# Design review: a nanobody against a cyanobacterial bulb-type lectin domain

This site, on a bulb-type lectin domain-containing protein from Cyanobacteriota, poses a problem of mixed chemistry. Its strands expose aromatic and aliphatic side chains among amides and charged groups, so a binder must cover the greasy surface without leaving buried polar atoms unpartnered.

Target sequence: MATLTLKNLYCIETEDIGADEPYLRVNGSRKWSSNSLNTGEDVDLFDRNGNPLKITFSGQAVISLYDSDGNHWYDRDDFLGSWTVTNQEIGRGDQLAFFNLDGANYQLAYEVTF

Starting nanobody sequence: QVQLQESGGGLVQAGGSLRLSCAASAALSSFNAVGWYRQAPGKERAAAAAAFRGGGTWAADSVKGRFTISRDNAKNTVYLQMNSLKPEDTAVYYCAAAPRGSNEFDYWGQGTQVTVSS

The two are predicted to dock like this:
């Protein structure tokens, strides 16, 4: 068993002009979202109770970032990339993941612990 | 081929300060991120701080409030100001750069030793 702590998401460059509406999934389950994040902005990641955003996993955790494209008919959310971690990262301290598909650039700080 | 050259490491007493420098052979605007990793004895490298294209910065929880990353674009140099140093900050500190279009830090310096005595 391992614990993934998602710590900070920094927007280097939005997917399109204007702010993105990013959300994160871990192993297919949405764990965090924002209604606005723009180029040069960051956000510390917490659960809905204000606690550190922690996800337990076995084997591997696949972190996926998306931009929500609003409410238009046939609009689909943009996939911005994924980053896979395993329990082999336990005890390595803070690490940085990049999400750079579809013209966006984001950086995520995370850690894997017991 | 980008070259990164660290300097400023050394031996310091706990509570002291050091400033590390990383000089890049390319403009800092050519990278999505330039950052500092550190590798303590017996451990894998961990991210300590990063400076992003556009001016934003990040610091790891273990150093937040004590370490500050900054940049001088005219000198193609990134600095790590380390204050209130603790023995657990003892590590080899590596400068790393992620070029635009890459999903990882592709360029690494040789590392500079920081030793904090108790």
């Amino acid at each position: 068993m391992a614990t993934l702590t998602l710590k900070n998401l920094y927007c280097i460059e939005t997917e399109d002009i204007g702010a993105d509406e990013p959300y994160l999934r871990v192993n297919g389950s949405r764990k965090w979202s924002s209604n606005s994040l723009n180029t040069g902005e960051d956000v510390d990641l917490f659960d809905r109770n204000g606690n550190p955003l922690k996800i337990t996993f076995s084997g591997q955790a696949v972190i996926s970032l998306y931009d929500s494209d609003g409410n238009h008919w046939y609009d689909r959310d943009d996939f911005l990339g994924s980053w896979t971690v395993t329990n082999q990262e336990i005890g390595r301290g803070d690490q940085l993941a990049f999400f750079n598909l579809d013209g966006a650039n984001y950086q995520l700080a995370y850690e894997v612990t017991f | 081929q980008v070259q990164l050259q660290e300097s400023g490491g050394g031996l310091v007493q706990a509570g002291g300060s050091l400033r590390l420098s990383c000089a890049a052979s390319a403009a800092l605007s050519s990278f999505n991120a330039v950052g500092w990793y550190r590798q303590a004895p017996g451990k894998e490298r961990a991210a300590a701080a990063a400076a992003f294209r556009g001016g934003g910065t990040w610091a790891a929880d273990s150093v937040k409030g004590r370490f500050t990353i900054s940049r001088d674009n005219a000198k193609n140099t990134v600095y790590l100001q380390m204050n209130s140093l603790k023995p657990e900050d003892t590590a080899v500190y590596y400068c790393a750069a992620a070029p635009r279009g890459s999903n990882e830090f592709d360029y690494w310096g040789q590392g500079t030793q920081v030793t904090v005595s108790s």

Numbering is sequential along each chain and follows no antibody scheme. All structures here, and all judgments of whether a mutation strengthens, weakens or preserves binding, are computed rather than measured.

In the starting design, which is the first lead, CDR1 and CDR3 meet target F98, N100 and N105, while CDR2 lies over target Y10, I12 and their neighbours. Framework residues run along target R92 to L96.

## The CDR2 and CDR3 contacts

G to I at position 55 is predicted to be strongly detrimental to binding, relative to the current lead. This CDR2 glycine only grazes target Y10, yet the mutant has no reliable bound pose. The loop may need a backbone shape that glycine adopts most easily.

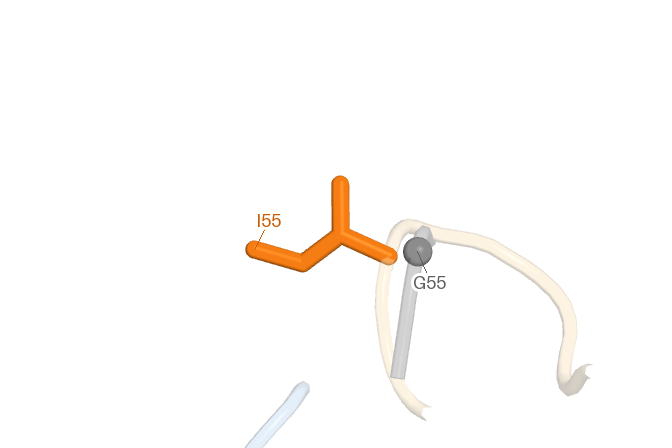
G to I at position 55, with the old residue in gray and the new in orange; target residues, blue in close-ups, are too distant to appear here. These views use one predicted model apiece and draw its polar contacts as dashes; the discussion ignores those that don't recur across predictions.

With W to S at position 58 installed, the nanobody is expected to be a far inferior binder. The tryptophan rests against target N8, D94, L96 and A109. Serine cannot span that patch, which probably explains why no convincing complex emerges.

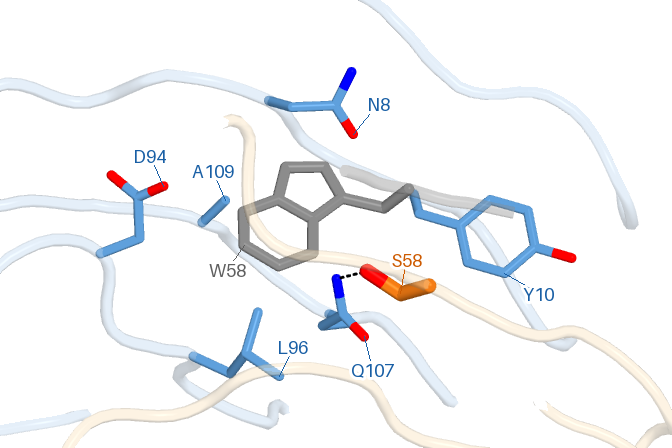
W to S at position 58, with target N8, D94, L96 and A109.

For S to I at position 102, the computed verdict is unfavorable. The backbone of this CDR3 serine hydrogen-bonds to target N100, whereas isoleucine loses the bond and only brushes that residue. Its branched bulk may shift the loop.

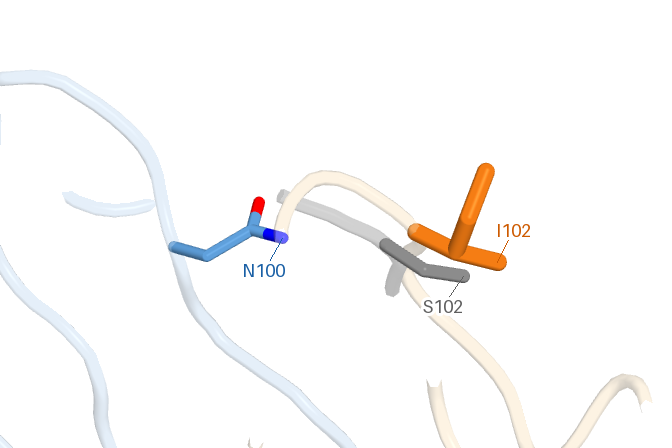
S to I at position 102, with target N100.

In predicted binding, the mutant with W to K at position 58 is severely impaired. It cannot be placed on the target with confidence. Lysine is long, but a flexible, charged chain seems a poor substitute for a flat ring against target L96 and A109.

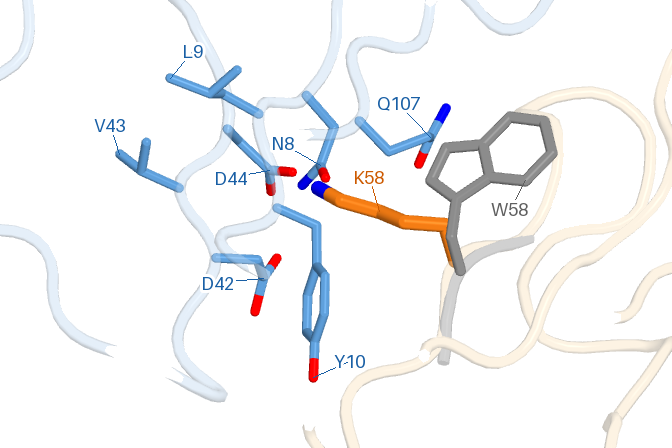
W to K at position 58, laid onto the earlier design's pose, with target N8, Y10, D42 and D44.

On changing N to Y at position 103, modelled binding deteriorates sharply. The asparagine lightly touches target W83, F98 and N100, and the mutant has no dependable pose. There may be no room for a ring, though such faint contacts leave the cause open.

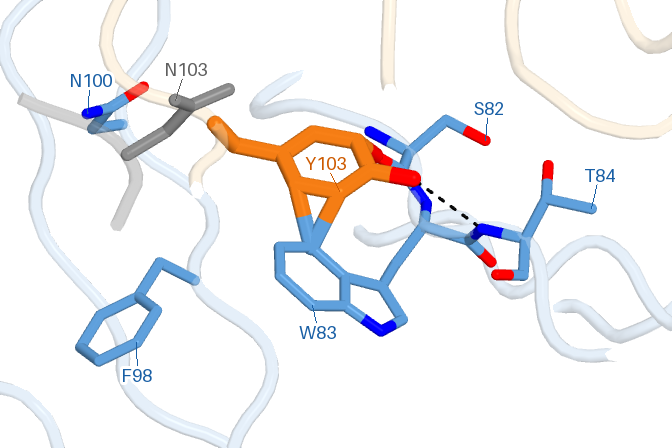
N to Y at position 103, with target W83, F98 and N100.

F to I at position 105 is predicted to be very harmful to binding. The phenylalanine sits against target L96 and F98, and with isoleucine the binding mode becomes uncertain. Both are hydrophobic, so the ring's reach and flat face are probably what matter.

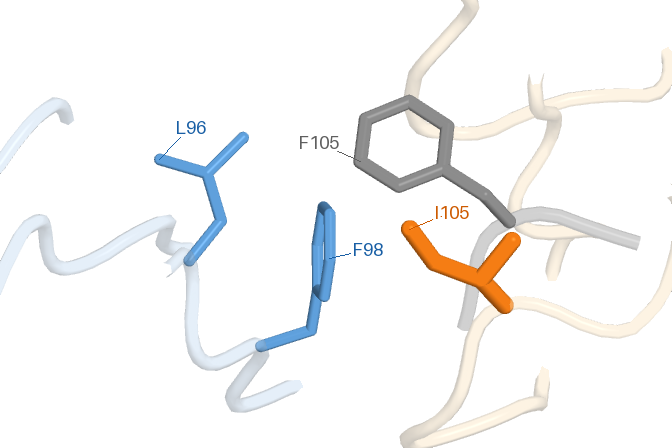
F to I at position 105, with target L96 and F98.

With S to L at position 102, the nanobody is expected to be an inferior binder. Leucine keeps the backbone hydrogen bond to target N100, so losing that bond cannot be the whole explanation at this position. Side-chain size is a plausible common factor.

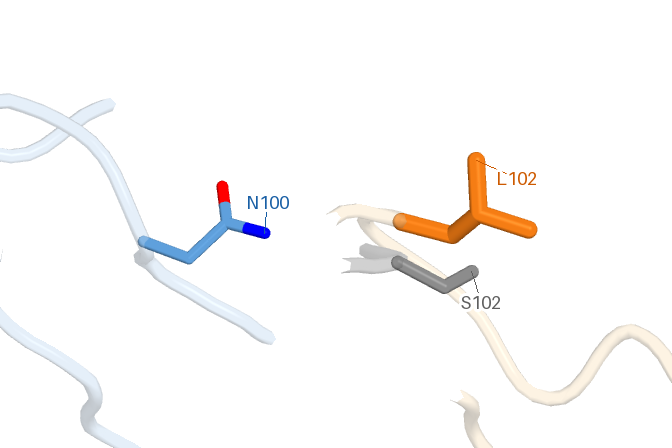
S to L at position 102, with target N100.

For F to Y at position 52, the computed verdict is favorable, and this mutant replaces the starting design as the current lead. The ring still covers target Y10, I12 and Q107, and the residue now also hydrogen-bonds to Q107. The added hydroxyl appears to satisfy an amide at no cost in packing. Elsewhere, binder G101 gains a backbone hydrogen bond to target N100.

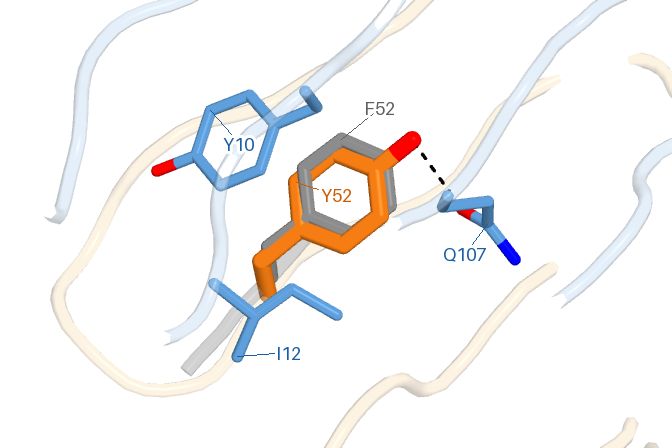
F to Y at position 52, with target Y10, I12 and Q107.

Predicted binding is badly impaired by G to L at position 55. Where glycine skims target Y10, leucine makes no lasting contact. Binder N32 also loses the packing it has on target I12 in the current lead, and binder G101 loses its bond to target N100. As with isoleucine, a disturbed loop is a reasonable guess.

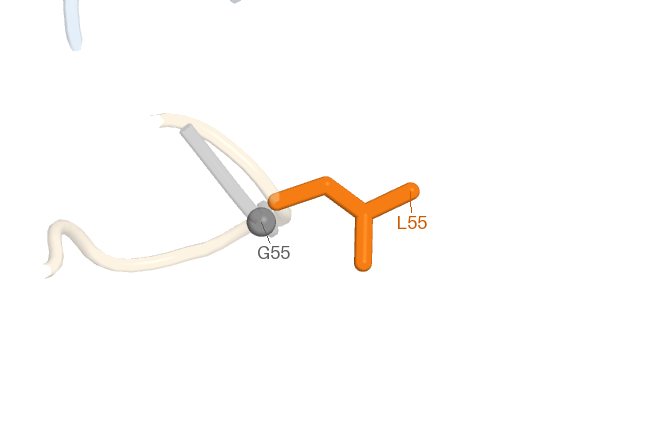
G to L at position 55, with no target residue near enough to draw.

On changing G to K at position 56, modelled binding falls steeply. The glycine backbone hydrogen-bonds to target Y10, and the mutant yields no trustworthy complex. A long side chain may prevent that close approach.

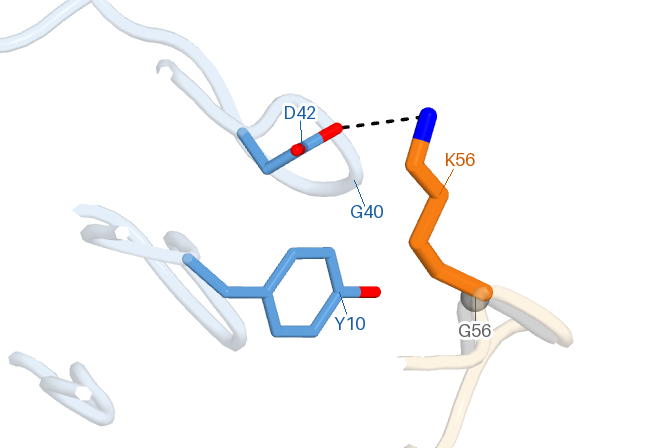
G to K at position 56, with target Y10, G40 and D42.

W to Y at position 58 is predicted to be detrimental to binding. Tyrosine keeps the packing on target D94, L96 and A109 and adds a hydrogen bond to D94, but no longer rests on target N8. Target D94 also gains packing from binder A47 and loses its backbone hydrogen bond with binder D61. The smaller ring seems to replace tryptophan only in part.

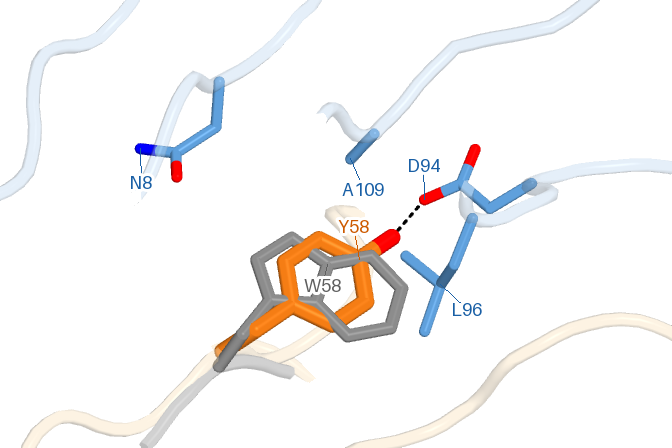
W to Y at position 58, with target N8, D94, L96 and A109.

With S to N at position 102, the nanobody is expected to bind less well. The backbone bond to target N100 survives, while binder N32 stops packing against target I12. Since a polar replacement also loses ground, size looks a likelier cause than hydrophobicity.

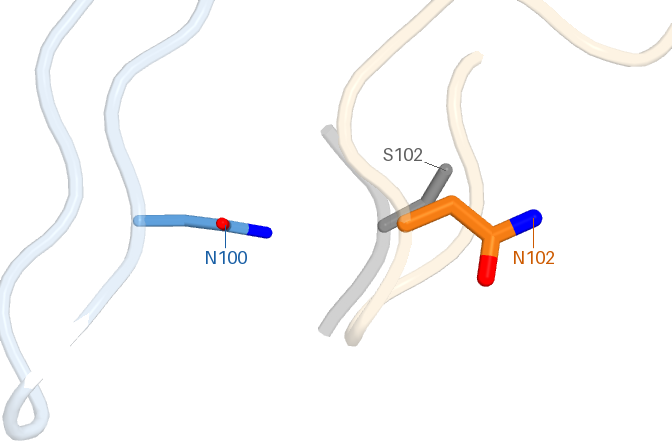
S to N at position 102, with target N100.

For S to W at position 102, the computed verdict is strongly unfavorable. Serine holds its backbone against target N100, but tryptophan leaves the nanobody without a credible pose. This fits a preference for a small residue.

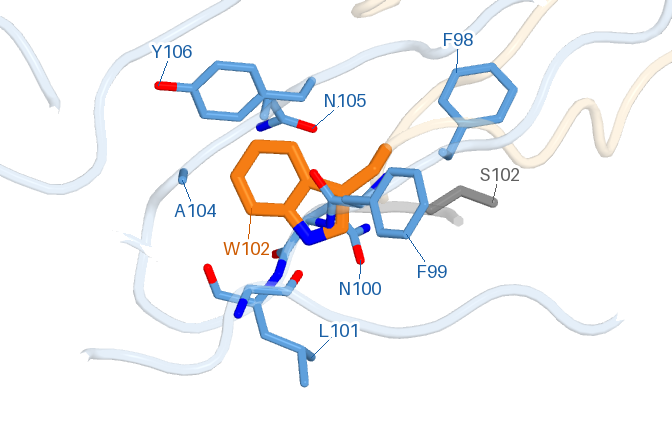
S to W at position 102, laid onto the earlier design's pose, with target F98, N100 and N105.

## Around target F98, N105 and Q107

In predicted binding, the mutant with N to F at position 32 is greatly impaired. This CDR1 asparagine leans on target I12 and hydrogen-bonds to target N105. The phenyl ring is bulkier and cannot form such a bond, and either fact could explain why the pose becomes unreliable.

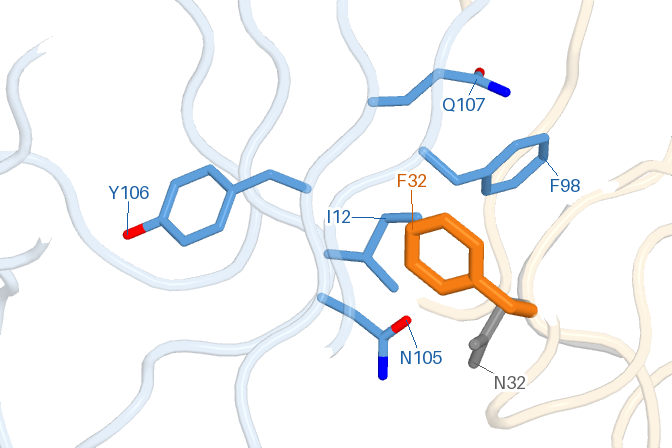
N to F at position 32, laid onto the earlier design's pose, with target I12, F98, N105 and Q107.

On changing E to R at position 104, modelled binding improves, and the mutation joins Y52 in the current lead. Both residues merely graze target F98. Binder N32 loses its packing on target I12, and binder D61 its backbone bond to target D94, so the contacts do not explain the gain. The target is acidic overall, and the charge reversal may help at longer range.

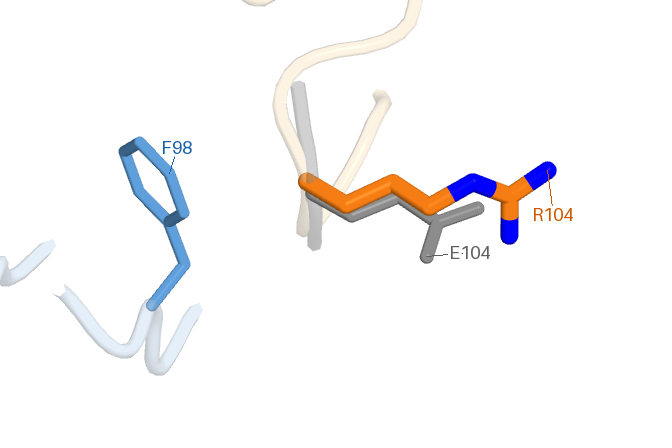
E to R at position 104, with target F98.

A to V at position 50 is predicted to weaken binding relative to the current lead. Either residue makes only glancing contact with target L96 and Q107. Binder N32 and D61 regain the contacts just lost, but D61 also comes close to the like charge of target D94. That repulsion may contribute, though the cause is unclear.

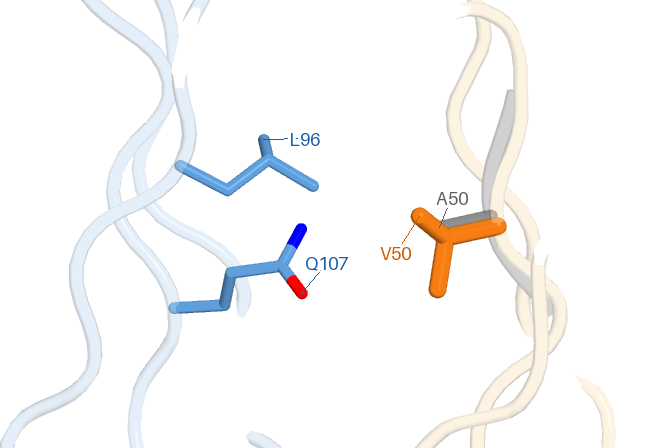
A to V at position 50, with target L96 and Q107.

With N to R at position 32, the nanobody is expected to be a much poorer binder. In the current lead the asparagine only lightly touches target I12 and N105, yet arginine leaves no well-defined complex. Together with the phenylalanine mutant, this suggests that space is limited.

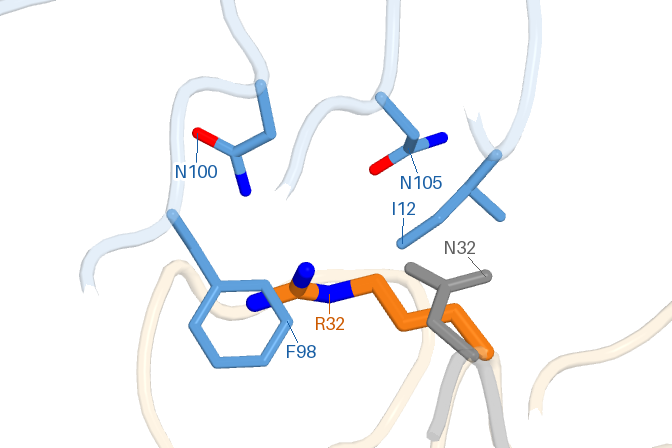
N to R at position 32, with target I12, F98, N100 and N105.

For A to V at position 33, the computed verdict is favorable, and the mutation is kept. Alanine packs against target F98, while valine reaches both F98 and target Q107, and binder N32 settles back onto target I12. The extra methyl groups probably fill a small gap.

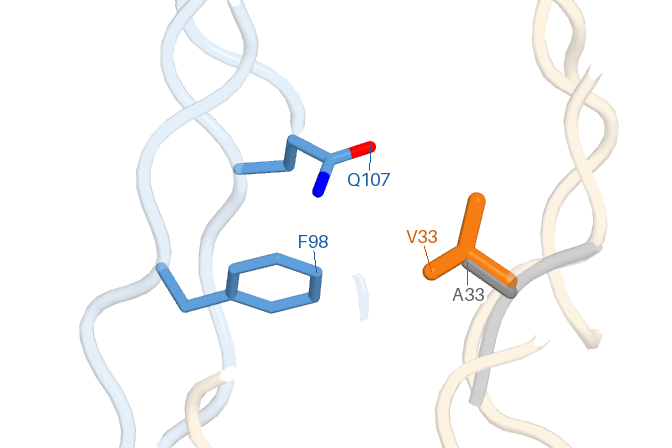
A to V at position 33, with target F98 and Q107.

## The whole interface

The best design combines F to Y at position 52, E to R at position 104 and A to V at position 33. It is predicted to bind far better than the starting nanobody, and its interface is modelled with confidence.

Final sequence: QVQLQESGGGLVQAGGSLRLSCAASAALSSFNVVGWYRQAPGKERAAAAAAYRGGGTWAADSVKGRFTISRDNAKNTVYLQMNSLKPEDTAVYYCAAAPRGSNRFDYWGQGTQVTVSS

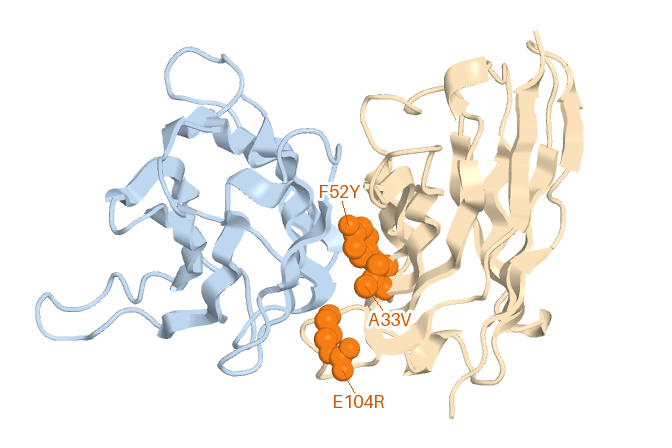
The final complex, with the target in pale blue, the binder in pale orange and the side chains that differ from the start as orange spheres.

The predictions favor a binder that covers this target's strands with aromatic rings: tryptophan at 58 over target L96 and A109, phenylalanine at 105 on target L96 and F98, and tyrosine at 52 on target Y10 and I12, hydrogen-bonded to target Q107. They also prefer valine to alanine at 33, alanine to valine at 50, and arginine to glutamate at 104.

Polar contacts surround this core. Binder R53 and D61 form salt bridges with target E13 and K7, and binder R45 and A47 make backbone hydrogen bonds with target Q95 and D94, although no mutant tests these positions.

At the remaining positions tested, the predictions favor glycine at 55 and 56, serine at 102, and asparagine at 32 and 103. They argue against adding bulk at those positions, even where contact looks slight, and against shrinking or removing the rings at 58 and 105.